The target is a subunit of the SCF E3 ubiquitin ligase complex from Hymenoscyphus, possibly a single domain of it: MSSSATTILTLVSEDRVNVLVDKDAISGRSSLISDLLADLDEAAAEYPIPISKVKGDILKKVVEWCEHHKDDASEPQNLAGKKVSTWDQEFFNNEDDVTFDIILAANFLEIKGLLHLGVKLVANQIRGLNAQQIREKFGLEDDLTPEEKDRIRRENAWADDL

The starting binder is a nanobody: QVQLQESGGGLVQAGGSLRLSCAASGNSISRLVMGWYRQAPGKEREFVAAITSNGGTAYADSVKGRFTISRDNAKNTVYLQMNSLKPEDTAVYYCASTSGLYWGQGTQVTVSS

Predicted structure:
């Protein structure tokens, strides 16, 4: 592959899907990719970069988000008090499992803006629902132990700032 | 929510030129990395060219110097100028976002020797 050395990266998903992305868009939004590129020489960055924990369908959506937001201001620490754009609302207008997979991918790729946005939108959907309604909305089985629920809450405590 | 439609394919003699167009509808593609891919019979789809939102380009080695990708964001359209065509360029050419989310239906390019 011969390209302008600084323009486009190839990412390879868990299920072996190649996804091409604007280098500046992904490195500006993903600290994982930014740190990886800082450690690579130019020739190594021309080879595909494996993204082993993200399925291709989800990776495609993540890179779309990063490219859309390429030239936006630096990521805020949270989205409190900020209006979610129509584009971002439509981006997250998905089946719940896709939304959760995007949140997990944003966490793995260290894309704080996407992670905070996703968590905020899920929190808005569940505001006012009881535990039974939440389980029904997200298709959750009654199989998480109280310890697992507490661990999940502790690991995501920062998200409550949204 | 982007629909892509290619046009401009056809039959051309080796050494000739074609210009492909990709019209987008539904939403703006101005912020997307757009590209062209091709698939010859019995082969896997392969990357041809891409263009970033700011005009940066990348090309497959097999087409570098012969093909030029461009975009007109006001017309929501991407182009592929193909010069010095060879029989091995024969394929169905697809316009796509390079993320792979949006694909056109393809246009046939056939280069006769």
């Amino acid at each position: 592959m011969s390209s302008s050395a600084t323009t486009i990266l190839t990412l390879v998903s868990e299920d072996r899907v190649n996804v091409l992305v604007d280098k500046d868009a992904i490195s500006g939004r993903s600290s994982l990719i930014s740190d990886l590129l800082a450690d690579l020489d130019e020739a190594a960055a021309e080879y595909p970069i494996p993204i082993s924990k993200v399925k291709g369908d989800i990776l495609k959506k993540v890179v779309e988000w990063c490219e859309h937001h390429k030239d936006d201001a630096s990521e805020p620490q949270n989205l409190a008090g900020k209006k979610v754009s129509t584009w971002d609302q439509e981006f997250f207008n998905n089946e719940d499992d896709v939304t959760f997979d995007i949140i997990l991918a944003a966490n793995f790729l260290e894309i704080k803006g996407l992670l905070h946005l996703g968590v905020k939108l899920v929190a808005n959907q569940i505001r006012g629902l009881n535990a039974q309604q939440i389980r029904e909305k997200f298709g959750l089985e009654d199989d998480l132990t109280p310890e697992e629920k507490d661990r999940i809450r502790r690991e995501n405590a920062w998200a409550d700032d949204l | 929510q982007v629909q892509l439609q290619e046009s401009g394919g056809g039959l051309v003699q080796a050494g000739g030129s074609l210009r492909l167009s990709c019209a987008a509808s539904g939403n703006s593609i101005s912020r997307l990395v757009m590209g062209w891919y091709r698939q010859a019979p019995g082969k896997e789809r392969e990357f041809v060219a891409a263009i970033t939102s700011n005009g940066g380009t990348a090309y497959a080695d097999s087409v570098k110097g012969r093909f030029t990708i461009s975009r007109d964001n006001a017309k929501n359209t991407v182009y592929l100028q193909m010069n010095s065509l060879k029989p091995e360029d024969t394929a169905v050419y697809y316009c796509a976002s390079t993320s792979g989310l949006y694909w056109g239906q393809g246009t046939q390019v056939t280069v006769s020797s």

The site spans target strand residues I8, V19, L20 and D22, a helical stretch from K60 to H68, and loop residues T7, K70 and D72. The nanobody meets it with its binding loops, CDR1 to CDR3, and framework residue F47. Numbering runs sequentially along each chain, not by an antibody scheme.

All structures and binding outcomes here come from a model, and none is measured. Each variant is built on and compared with the reference, the best design so far.

## Variant 1: T98L

What does T98L do in CDR3?

Result: Computed binding goes down sharply. Binder T98 rests against target L20 and hydrogen-bonds to its backbone. With leucine, the model finds no reliable binding arrangement. Losing the hydroxyl or adding bulk may disturb this pairing.

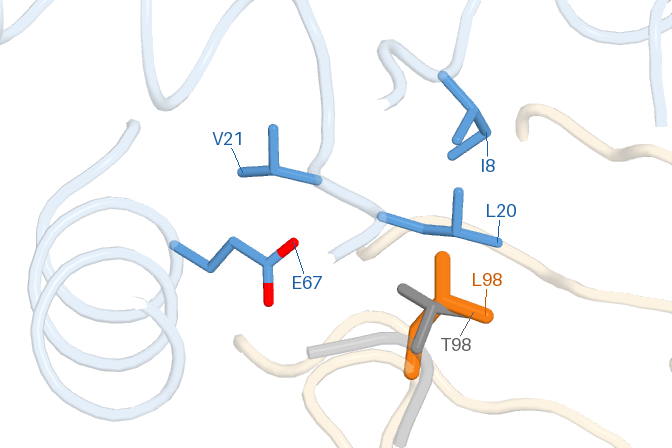
T98L near target I8, L20, V21 and E67, with the old side chain gray, the new one orange and target residues blue. The close-ups each come from a single predicted structure, whose polar contacts are dashed; some don't hold up in repeat predictions, and the text doesn't count them.

## Variant 2: Y102D

How does Y102D, further along CDR3, fare?

Result: It ranks far worse. Binder Y102 lies against target E64 and hydrogen-bonds to it, whereas the variant cannot be placed confidently. Aspartate removes the ring and may repel the glutamate.

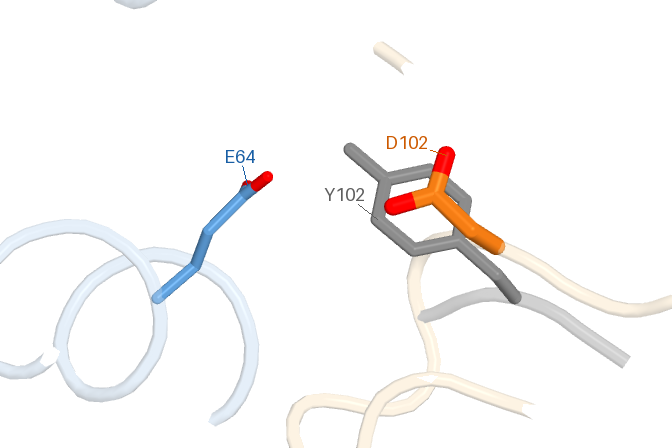
Y102D beside target E64.

## Variant 3: S99V+Y102K

What happens when CDR3 takes S99V+Y102K?

Result: The pair scores far below the reference. Binder S99 touches target K60 and V63, and Y102 engages E64. Lysine could in principle pair with that glutamate, but no dependable complex emerges, and either edit could be responsible.

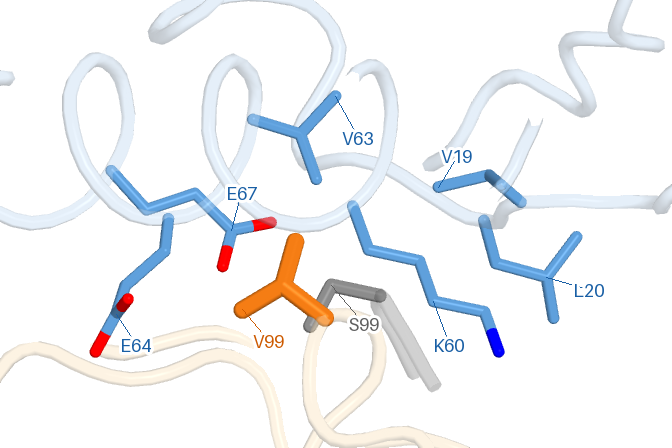
S99V laid onto the reference pose, near target K60, V63 and E64.

## Variant 4: R31W+V33W

How does CDR1 respond to R31W+V33W?

Result: The change is predicted to be very harmful. Binder R31 forms a salt bridge with target D72 and a hydrogen bond to the H68 backbone, while binder V33 sits against D22 and E67. The variant's placement is uncertain, so lost charge and crowding are only possible explanations.

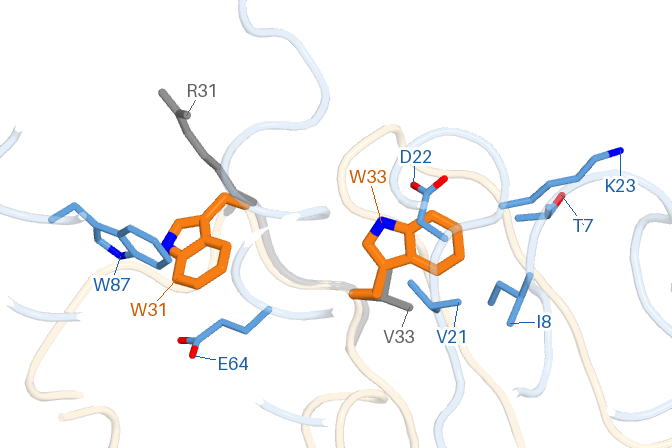
R31W+V33W laid onto the reference pose, near target I8, D22, E64 and W87.

## Variant 5: N54D+S99N

What comes of editing CDR2 and CDR3 with N54D+S99N?

Result: Computed binding goes up greatly, making this the new reference. Binder N54 only grazes target K70 and D71, but D54 forms a salt bridge with K70, despite lying near the like-charged D22. Binder N99 keeps serine's contact with target V63 but not K60, and binder V33 loses its backbone hydrogen bond to E67. Neither edit can take sole credit.

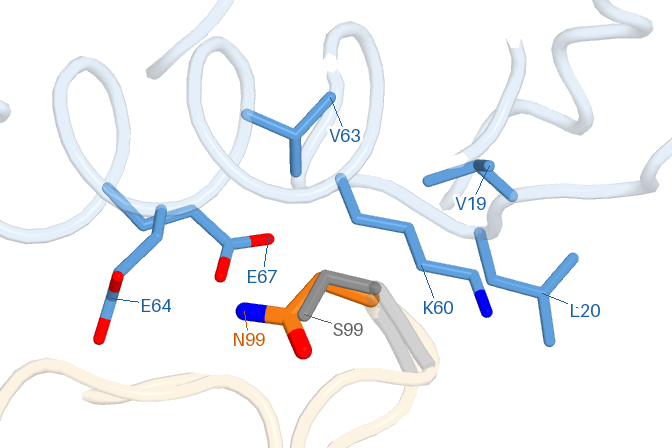
S99N among target V19, K60, V63 and E64.

## Variant 6: D54G+L101I

Where does D54G+L101I rank?

Result: It falls far below the reference. Glycine gives up the salt bridge to target K70. Binder L101 spans target K60, K61 and E64, whereas isoleucine reaches only E64, and binder Y102 stops leaning on that glutamate. Losses in either loop could matter.

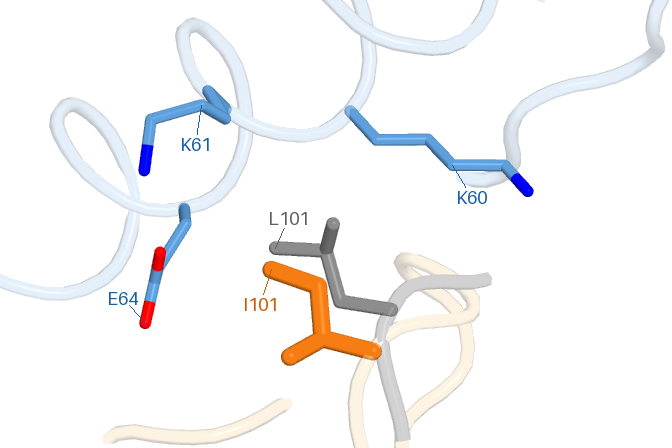
L101I beside target K60, K61 and E64.

## Variant 7: R31T+N99K

What if R31T+N99K moves a positive charge from CDR1 to CDR3?

Result: The variant is far inferior by the score, with no trustworthy pose. Threonine cannot reproduce the salt bridge from binder R31 to target D72, and lysine may fit poorly where binder N99 meets V63. The effects cannot be separated.

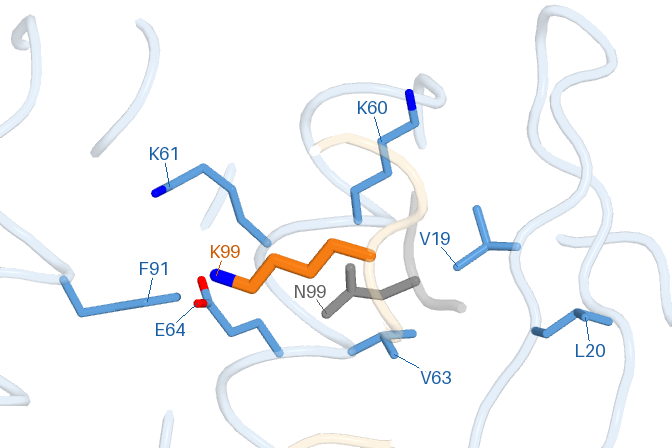
N99K laid onto the reference pose, near target K60, K61, V63 and E64.

## Variant 8: A58K

What does a longer CDR2 side chain do in A58K?

Result: It is predicted to be helpful and joins the reference. Binder A58 only skims target M1 and I8, while K58 settles against I8. Lysine has a long hydrocarbon stem beneath its charge, which may suit this nonpolar neighbour.

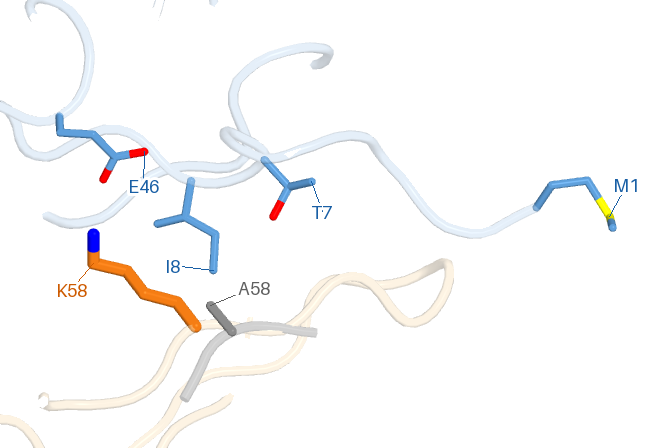
A58K with target M1, T7, I8 and E46.

## Variant 9: T98V+L101V

How do the valines of T98V+L101V affect CDR3?

Result: Computed binding drops steeply, and the model cannot settle on a complex. Binder T98 has no consistent target contact in this reference, while L101 covers target K60, K61 and E64. Shortening the leucine may cost that packing, though removing the threonine hydroxyl could also alter the loop.

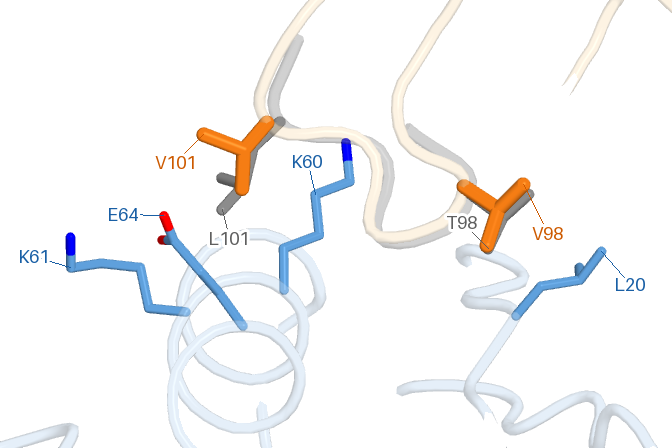
T98V+L101V with target L20, K60, K61 and E64.

## Variant 10: D54Q+K58H

What follows from D54Q+K58H in CDR2?

Result: This variant ranks much worse. Neutral glutamine trades the salt bridge with target K70 for a faint contact. Histidine only brushes target I8 and L20, where lysine rests on I8. Either change might account for the drop.

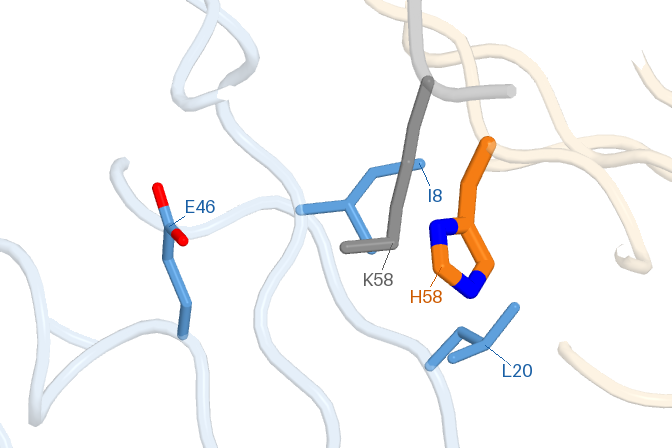
K58H near target I8, L20 and E46.

## Variant 11: V33S

What does a small polar residue bring to CDR1 in V33S?

Result: The variant scores above the reference and replaces it. Binder V33 presses a nonpolar side chain against acidic target D22 and E67. S33 instead hydrogen-bonds to E67 through both backbone and side chain, so a hydroxyl probably suits this acidic patch better.

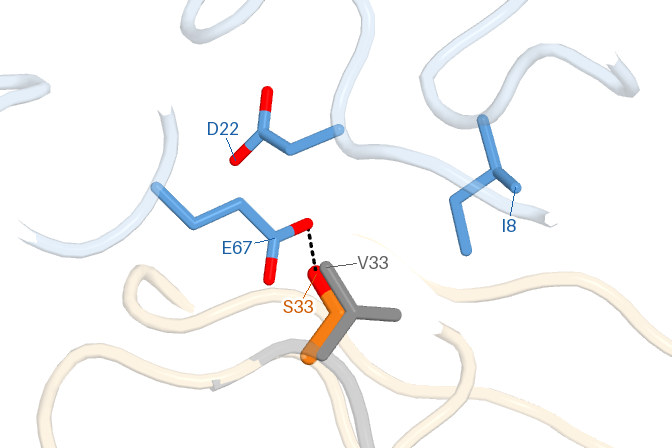
V33S among target I8, D22 and E67.

## Variant 12: D54P

What is the effect of D54P alone?

Result: It is predicted to be harmless, ranking about level, and the reference keeps D54. Proline scarcely reaches target D22 or K70, so the salt bridge appears dispensable. Relief from D22 repulsion, or a stiffer loop, may offset its loss. This cautions against crediting that bridge alone for variant 5.

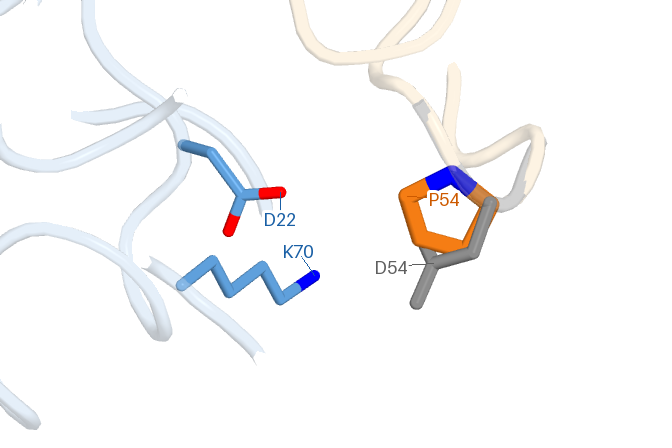
D54P near target D22 and K70.

## Variant 13: K58I+L101M

How does K58I+L101M compare?

Result: It is inferior by the score. Isoleucine preserves the contact with target I8. Methionine keeps target K60 and K61 but misses E64, while binder N99 gains a hydrogen bond to the K60 backbone. The missing E64 contact or the loss of lysine may outweigh that gain.

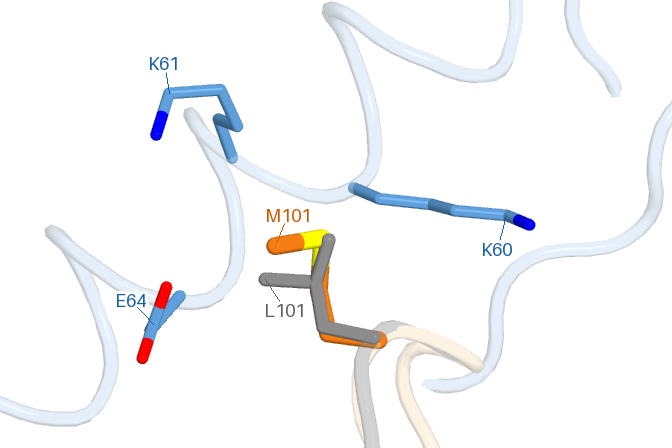
L101M beside target K60, K61 and E64.

## Variant 14: S33V+D54G

Which way does S33V+D54G move the prediction?

Result: Computed binding goes down. Valine retains the backbone hydrogen bond to target E67 but cannot make the side-chain one, and glycine loses the K70 bridge. CDR3 contacts also shift: binder T98, paired with target L20 in this reference, leaves it for E64. The outcome fits a preference for S33 without isolating it.

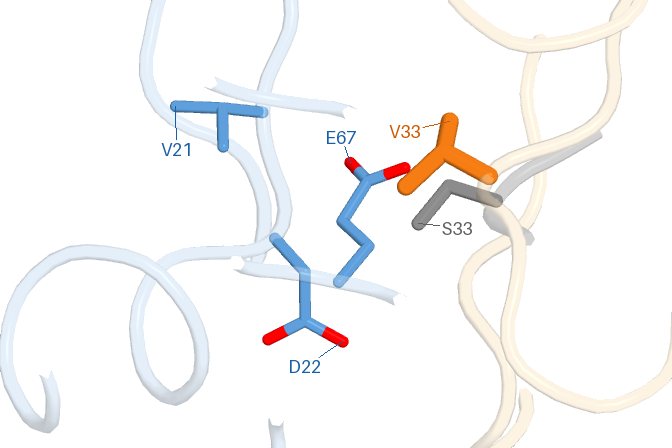
S33V near target V21, D22 and E67.

## Variant 15: K58A+N99T

What does the model make of K58A+N99T?

Result: It ranks worse. Alanine and threonine still meet target I8 and V63, respectively, and binder A50 adds a contact with I8. The contacts do not explain this decline.

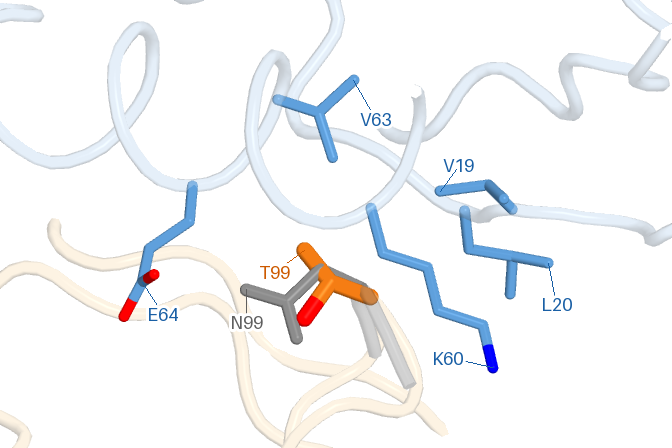
N99T among target V19, K60, V63 and E64.

## Variant 16: N99D

What happens when N99D turns an amide into an acid?

Result: The edit is predicted to be harmful. Binder D99 still touches target V63 but places a negative charge near E64. Because the side chains are similar in shape, repulsion is the likely cause.

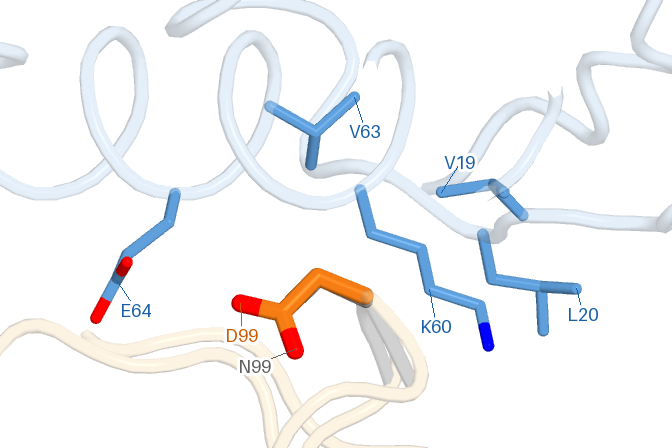
N99D among target K60, V63 and E64.

## The final design and its lessons

The best design is variant 11, which carries V33S+N54D+K58 in place of alanine, together with S99N: QVQLQESGGGLVQAGGSLRLSCAASGNSISRLSMGWYRQAPGKEREFVAAITSDGGTKYADSVKGRFTISRDNAKNTVYLQMNSLKPEDTAVYYCASTNGLYWGQGTQVTVSS

With V33S+N54D+A58K+S99N, it scores far above the start, and its interface is confidently predicted.

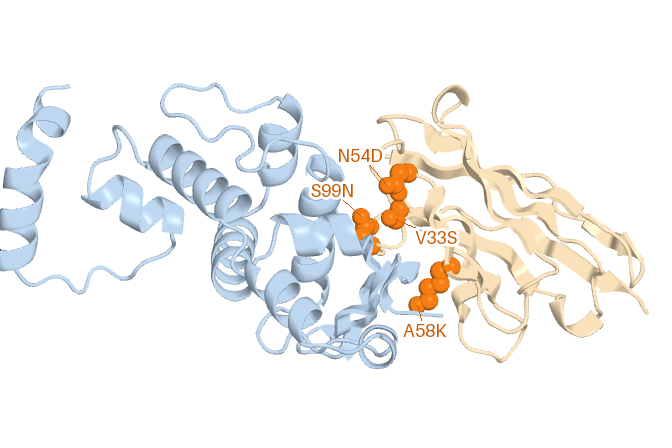
The whole final complex, with the target pale blue, the binder pale orange and side chains that differ from the start as orange spheres.

Along the target's strands, the predictions favor binder T98 hydrogen-bonded to the L20 backbone and a long lysine at 58 against I8. Binder F47 on target L20, T52 on I8 and D22, and T57 bonded to T7 also line the interface, though no edit tests them.

Along the helix, they favor binder L101 across target K60, K61 and E64, an aromatic hydrogen-bond donor at 102 facing E64, and a small hydroxyl at 33 facing E67. Neutral asparagine suits binder position 99 beside target V63. Binder R31 pairs with target D72, although it is never edited alone, and binder position 54 accepts either aspartate or proline.

The predictions argue against acidic side chains at binder positions 99 and 102, near target E64, and against leucine at 98. Paired edits also suggest, less certainly, avoiding tryptophans in CDR1, glycine or glutamine at 54, and replacements for L101.